# Reading a minibinder's interface with a DUF3788 protein

The binder covers a surface of β-strands, flanking loops and a nearby helix edge on a DUF3788 domain-containing protein from the Terrabacteria group. This surface mixes hydrophobic side chains with lysines, arginines and exposed backbone groups. The helical, 64-residue minibinder meets it mainly through its second and third helices.

Target sequence: MMDWNALYSNEESPSLEQVAEYINNPLWVEFNSRIQSAYQVKPCMEYSRCSMQAGWNIKYKKGGKSLCTLYPMEGCFIALVVVGNRELTEAELLMPLCSGYVQTVFKNTKTGNGLKWLMLEVRDSEIMENVLRLINLRKRIPS

Starting binder: NKKRKKKKKKLRKQLKKIYKDMKKKNGEVSLHEALIEATIKLNDFDLDDWADEIQDIFQEIMSE

Co-folded model of the target and the binder:
Amino acid sequence: MMDWNALYSNEESPSLEQVAEYINNPLWVEFNSRIQSAYQVKPCMEYSRCSMQAGWNIKYKKGGKSLCTLYPMEGCFIALVVVGNRELTEAELLMPLCSGYVQTVFKNTKTGNGLKWLMLEVRDSEIMENVLRLINLRKRIPS
Amino acid sequence: NKKRKKKKKKLRKQLKKIYKDMKKKNGEVSLHEALIEATIKLNDFDLDDWADEIQDIFQEIMSE
Repeated sequence: MMDWNALYSNEESPSLEQVAEYINNPLWVEFNSRIQSAYQVKPCMEYSRCSMQAGWNIKYKKGGKSLCTLYPMEGCFIALVVVGNRELTEAELLMPLCSGYVQTVFKNTKTGNGLKWLMLEVRDSEIMENVLRLINLRKRIPS
Repeated sequence: NKKRKKKKKKLRKQLKKIYKDMKKKNGEVSLHEALIEATIKLNDFDLDDWADEIQDIFQEIMSE
């Protein structure tokens, strides 16, 4: 299978179905469905030439803030999720309930001025659920 | 929204410097490495408020 950045040029964005075909993992469809239904948002396709994240990525935003950015890979995807200063304590309390992988990434990601940029490889259902819980901390229930 | 537009211009200038310095030192810089370095070095920005802008600006800078 060709690398993701070689399949679709910056002039031809893929559909979510085309992304699903490349990833070949039902977690992709499930994750996108969960985000769209939970937050009533639509995906935004963005093209990147960044050496480590080249190609089309998928961004979800609500209320002007990012929920996540998704980078397609063969068999899985990477979710970029922000844990802000207001969410950090809750995220720390959540960690014992998360997989060892998520705990390791959380621990090893430096916090700069109270903010963490987590890049999590979503390769199984447990990691997916952990990512969804982290996203929910950042987009708290409206009051 | 003059105040935010002016601050965004300041942010872009600082992010360009951070990226340039990292590239000079390390050669290749991933988006994740750039984001982390920015959160460490930017002291005059509410990073929770500016996180999306920082990510977008780095994607632009690093795609040049």

All structures and binding outcomes here are predicted computationally, not measured. Each trial changes the binder and is compared with the baseline, the best design up to that point.

## Trial 1: I36T

Q: What does I36T, in helix 2, do to predicted affinity?

A: Very little. Threonine rests against target K110 as isoleucine does, suggesting that a smaller, more polar side chain can serve here. The baseline keeps I36.

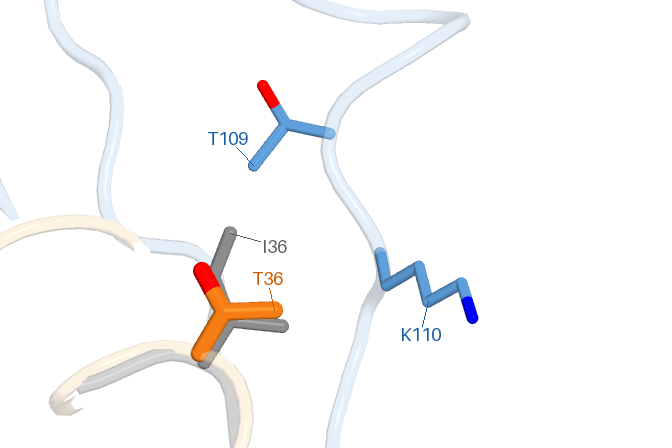
I36T near target T109 and K110, with the old side chain gray, the new one orange and target residues blue. Dashes in these pictures mark polar contacts in a single prediction; a bond that most other predictions lack is treated as absent in the text.

## Trial 2: D56E

Q: How does D56E, lengthening an acid in helix 3, fare?

A: It is predicted to be tolerated. Aspartate forms a salt bridge with target K59 but lies near the like-charged target E46. Glutamate pairs with target K61 instead, apparently an even exchange. D56 stays.

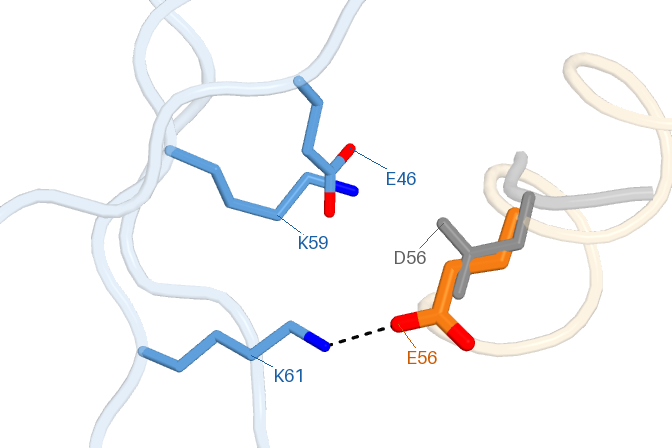
D56E with target E46, K59 and K61.

## Trial 3: N43D

Q: What follows from N43D, in the loop between helices 2 and 3?

A: Predicted affinity is essentially unchanged. Asparagine only grazes target N113, and aspartate finds no lasting partner. Binder T39 and D48 gain contacts with target L115 and G84, respectively, without evident benefit. N43 stays.

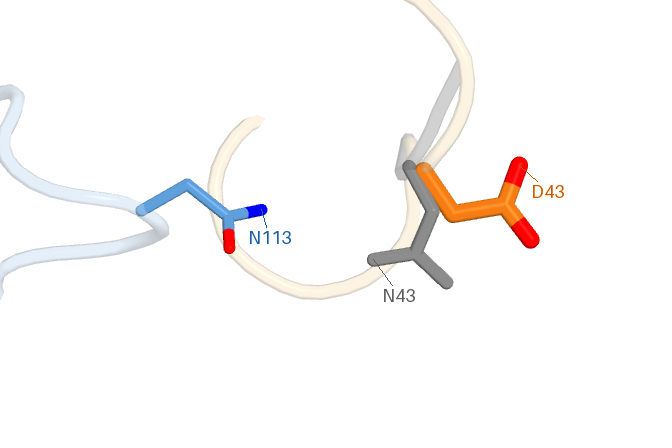
N43D beside target N113.

## Trial 4: H32A

Q: What happens when H32A trims a side chain in helix 2?

A: Predicted affinity decreases. Histidine hydrogen-bonds to the backbone of target W117 and lies against both that residue and target M119. Alanine retains only the M119 contact. The lost bond and ring packing probably both matter, and new contacts from binder L35 and I54 do not compensate. H32 stays.

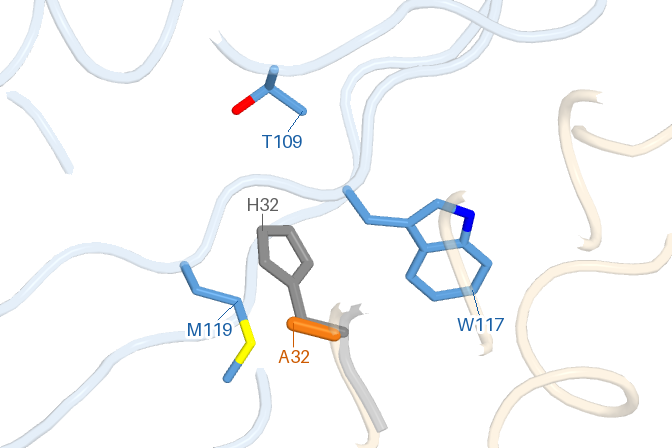
H32A with target T109, W117 and M119.

## Trial 5: Q55S

Q: How does the calculation treat Q55S, in the middle of helix 3?

A: The change is disfavored. Glutamine reaches across the strands to hydrogen-bond with target T69 while touching target L80 and W117. Serine keeps only the W117 contact. Although also polar, it seems too short to reach T69, so the baseline retains Q55.

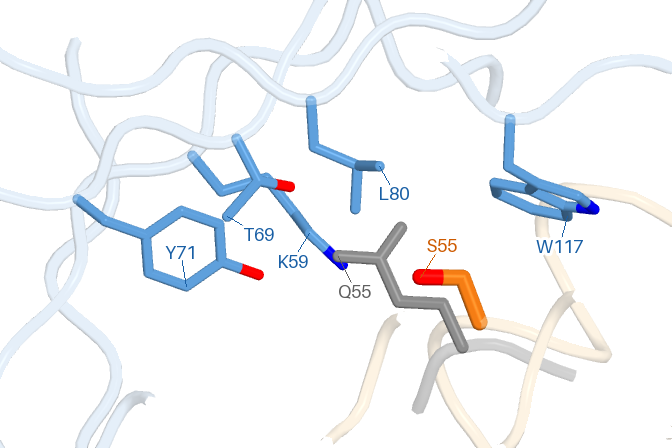
Q55S among target K59, T69, Y71, L80 and W117.

## Trial 6: K7E

Q: What is the effect of K7E, a charge reversal in helix 1?

A: The calculation is indifferent. Neither side chain has a persistent target contact. Elsewhere, binder D48 loses a backbone hydrogen bond to target R138 and binder Q55 leaves target L80, suggesting that these contacts are dispensable. K7 stays.

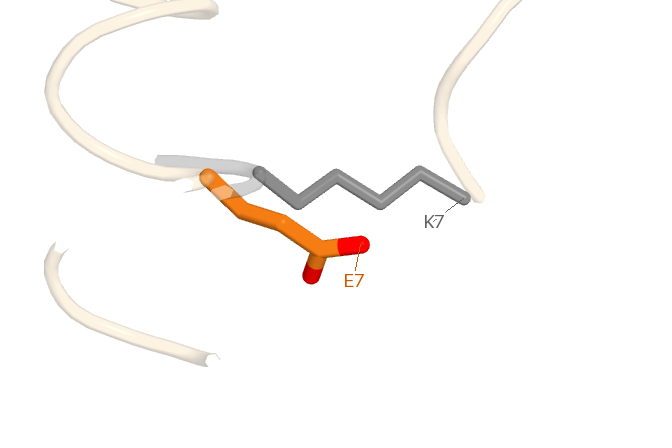
K7E, with no target residue close enough to be drawn.

## Trial 7: D56R

Q: How does D56R, a charge reversal in helix 3, compare?

A: Predicted affinity holds level. Arginine gives up the salt bridge to target K59 and sits near the positive target K61, but it also removes an acid from beside target E46. These effects may offset each other. With glutamate tolerated too, this position appears permissive. D56 stays.

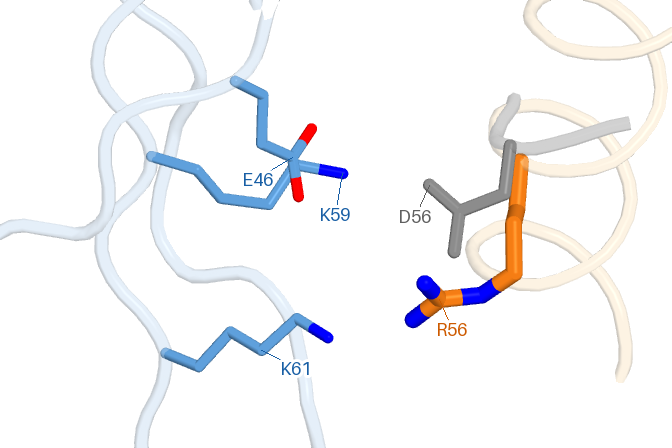
D56R with target E46, K59 and K61.

## Trial 8: Q59E

Q: What comes of Q59E, an amide-to-acid change in helix 3?

A: Predicted affinity increases. Glutamate preserves glutamine's contact with target C50 and adds a salt bridge to target K59, which plausibly outweighs repulsion from nearby target E46. Binder T39 and L47 also settle against target L115, and binder D48 against target G84. Q59E enters the baseline.

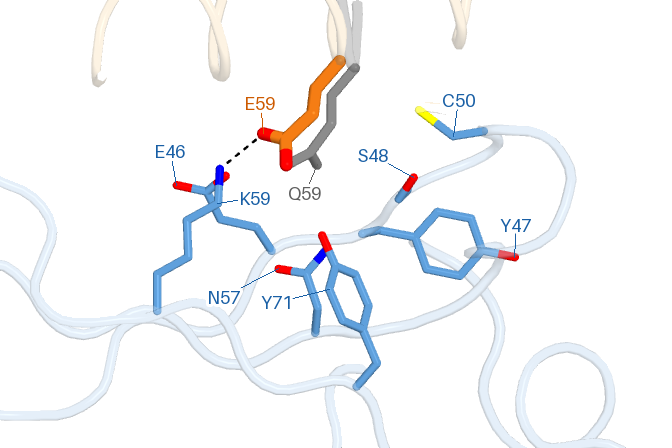
Q59E with target E46, Y47, S48, C50, N57, K59 and Y71.

## Trial 9: E28Q

Q: How does E28Q, in the loop before helix 2, fare?

A: It is predicted to be tolerated. Glutamate touches and hydrogen-bonds to target S51, whereas glutamine makes no consistent contact. In this baseline, the loss carries no apparent cost. E28 stays.

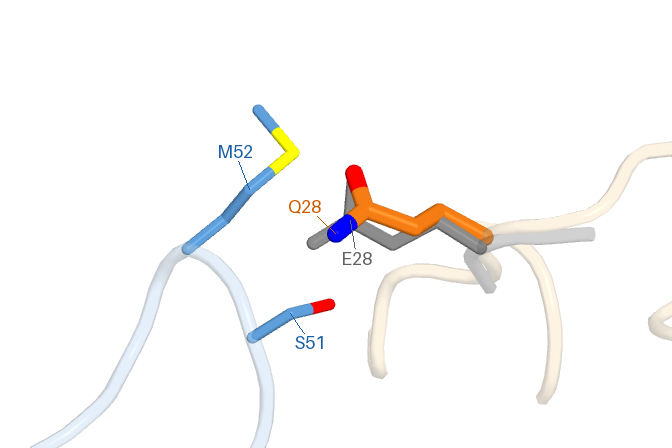
E28Q near target S51 and M52.

## Trial 10: I54F

Q: What happens when I54F puts an aromatic ring in helix 3?

A: The change is predicted to destabilize the complex. Isoleucine only brushes target W117, while phenylalanine sits against it, and binder D52 gains a salt bridge to target R138. These added contacts do not explain the result, though the larger ring might strain the binder's own packing. I54 stays.

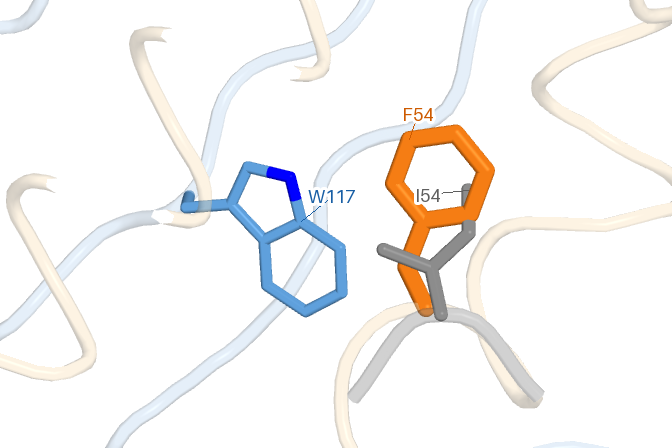
I54F beside target W117.

## Trial 11: S63N

Q: What does S63N, near the end of helix 3, do?

A: It is predicted to be advantageous. Serine hydrogen-bonds to the backbone of target R49, and asparagine's longer amide side chain engages the backbones of both target Y47 and R49, probably securing the helix end.

Other shifts may contribute. Binder T39 trades packing against target G112 and L115 for a hydrogen bond to the G112 backbone, and binder D52 pairs with target R138. S63N is carried forward, making the baseline Q59E/S63N.

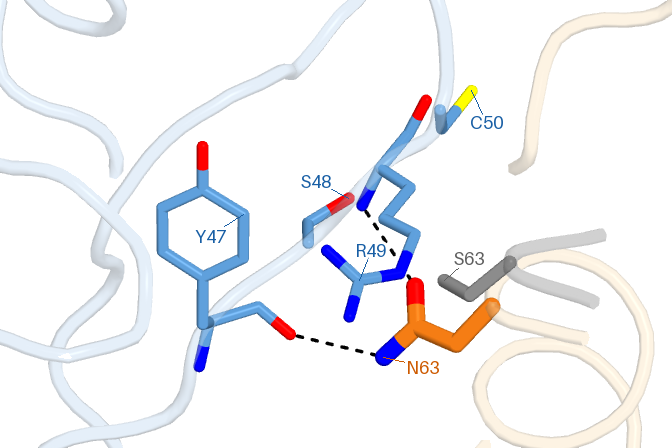
S63N with target Y47, S48, R49 and C50.

## Trial 12: L47R

Q: How does L47R, early in helix 3, affect the prediction?

A: Predicted affinity is lower. Leucine nestles against target N113 and L115, but arginine keeps only L115, and neighboring binder D48 loses its packing against target R86. A long, charged side chain seems to fit this spot less well than a compact hydrophobic one. L47 stays.

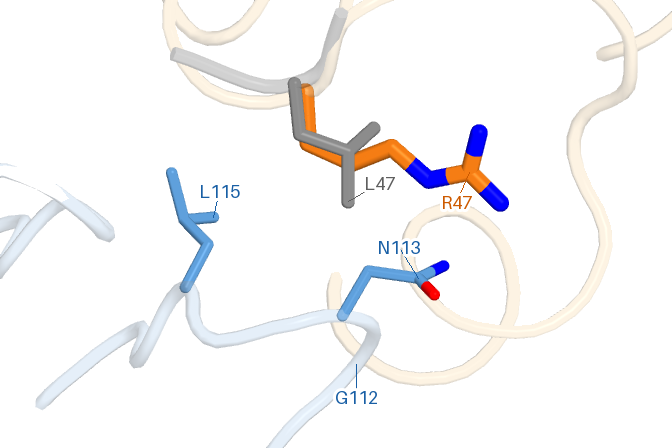
L47R with target G112, N113 and L115.

## Trial 13: T39V

Q: What follows when T39V replaces a hydroxyl with a methyl in helix 2?

A: The change is predicted to be severely damaging. Threonine hydrogen-bonds to the backbone of target G112, while its own backbone bonds with target N113. Valine touches target G112, L115 and W117 and keeps a backbone bond to N113, but loses the bond to G112 and the backbone-to-backbone link with N113. Since the side chains are similar in shape, the hydroxyl probably helps anchor this loop. T39 stays.

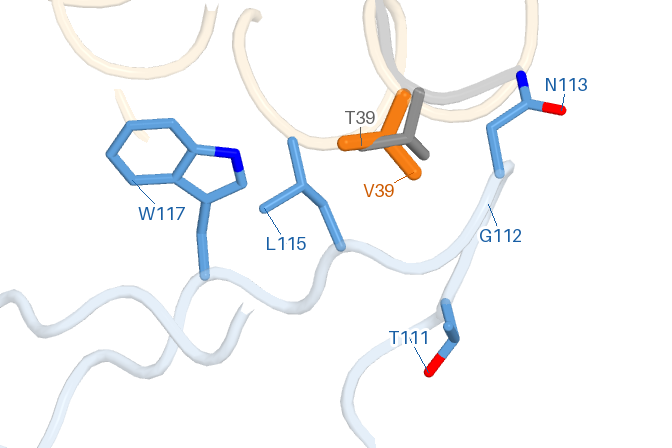
T39V with target T111, G112, N113, L115 and W117.

## Trial 14: A51R

Q: What does A51R, a much larger side chain in helix 3, bring?

A: Predicted affinity is about the same. Alanine lies against target W117. Arginine instead contacts target V82, L115 and R138, hydrogen-bonds to the V82 backbone and forms a salt bridge with target E87. However, it approaches the like charge of R138, and binder D48 loses its bonds to target R86, so gains and losses may cancel. Binder T39 switches its hydrogen bond from target G112 to W117. A51 stays.

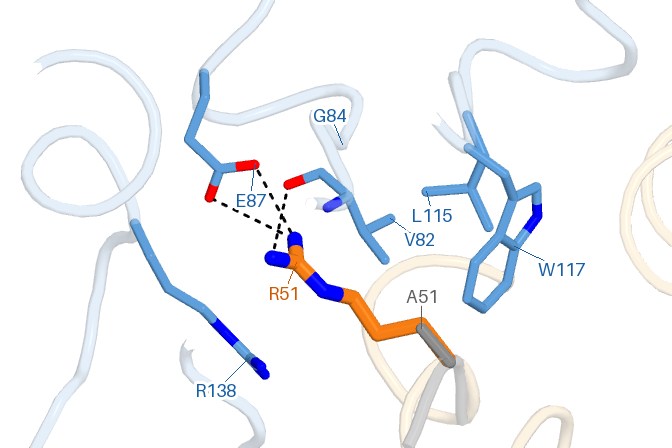
A51R among target V82, G84, E87, L115, W117 and R138.

## Trial 15: E28Q

Q: How does E28Q fare on the Q59E/S63N baseline?

A: Here the calculation disfavors it. Glutamate's hydrogen bond to target S51 gives way to a glancing contact, and binder D48 now lies near the like-charged target E87. The same bond is lost without penalty in trial 9, so its loss alone is an incomplete explanation, and the effect may depend on the rest of the design. E28 stays.

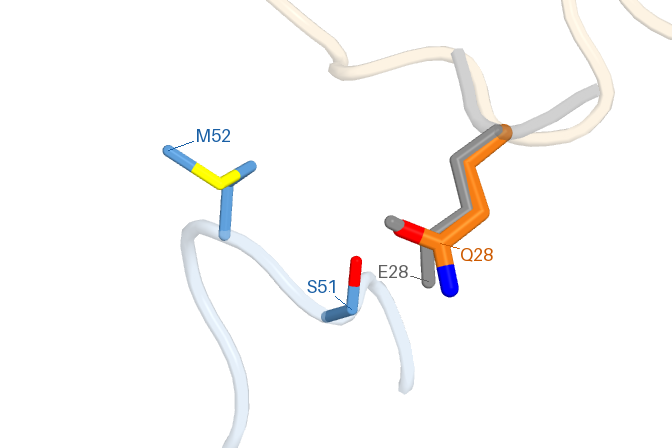
E28Q beside target S51 and M52.

## Trial 16: D48E

Q: What is the result of D48E, extending an acid early in helix 3?

A: Predicted affinity decreases. Both acids hydrogen-bond to the backbones of target N85 and R86 and form a salt bridge with R86. Glutamate, however, loses packing against N85 and comes close to target E87. The extra methylene probably loosens the fit and invites repulsion. D48 stays.

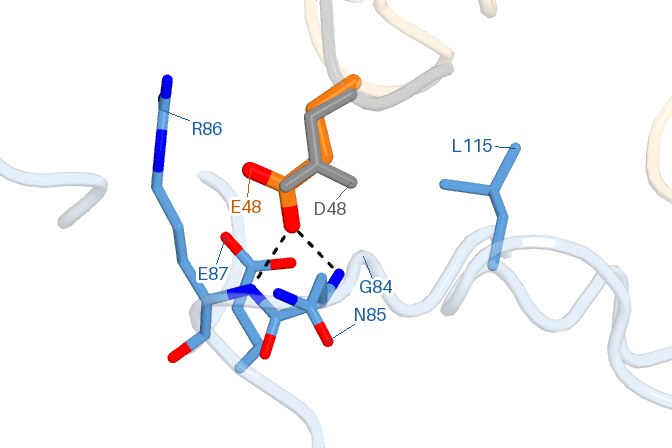
D48E with target G84, N85, R86, E87 and L115.

## What this target wants from a binder

The best design is Q59E/S63N, with predicted affinity much higher than the starting binder's and a confidently modelled interface.

Final binder: NKKRKKKKKKLRKQLKKIYKDMKKKNGEVSLHEALIEATIKLNDFDLDDWADEIQDIFEEIMNE

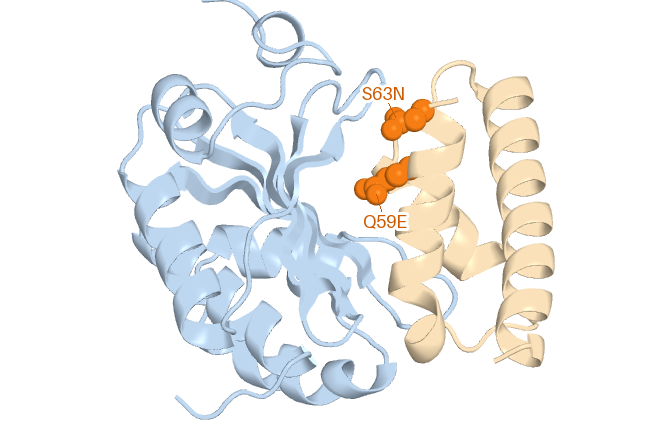
The whole final complex, with the target pale blue, the binder pale orange and the changed side chains, Q59E/S63N, as orange spheres.

The predictions favor polar side chains of suitable reach, several aimed at the target's backbone. In helix 2, they favor binder H32 against target W117 and M119, and especially the hydroxyl-bearing binder T39 at the target's G112–N113 loop.

Along helix 3, they favor hydrophobic binder L47 against target N113 and L115, the short acid D48 at target N85 and R86, and the long amide Q55 reaching target T69. The gains come from an acid at binder position 59, facing target K59, and an amide at position 63, facing the backbone of target Y47 and R49.

Binder positions 7, 36, 43, 51 and 56 accept the changes tried, while E28 is safer retained. The predictions advise against shortening binder H32 or Q55, lengthening D48, placing arginine at 47 or phenylalanine at 54, and above all exchanging the hydroxyl of T39 for a methyl.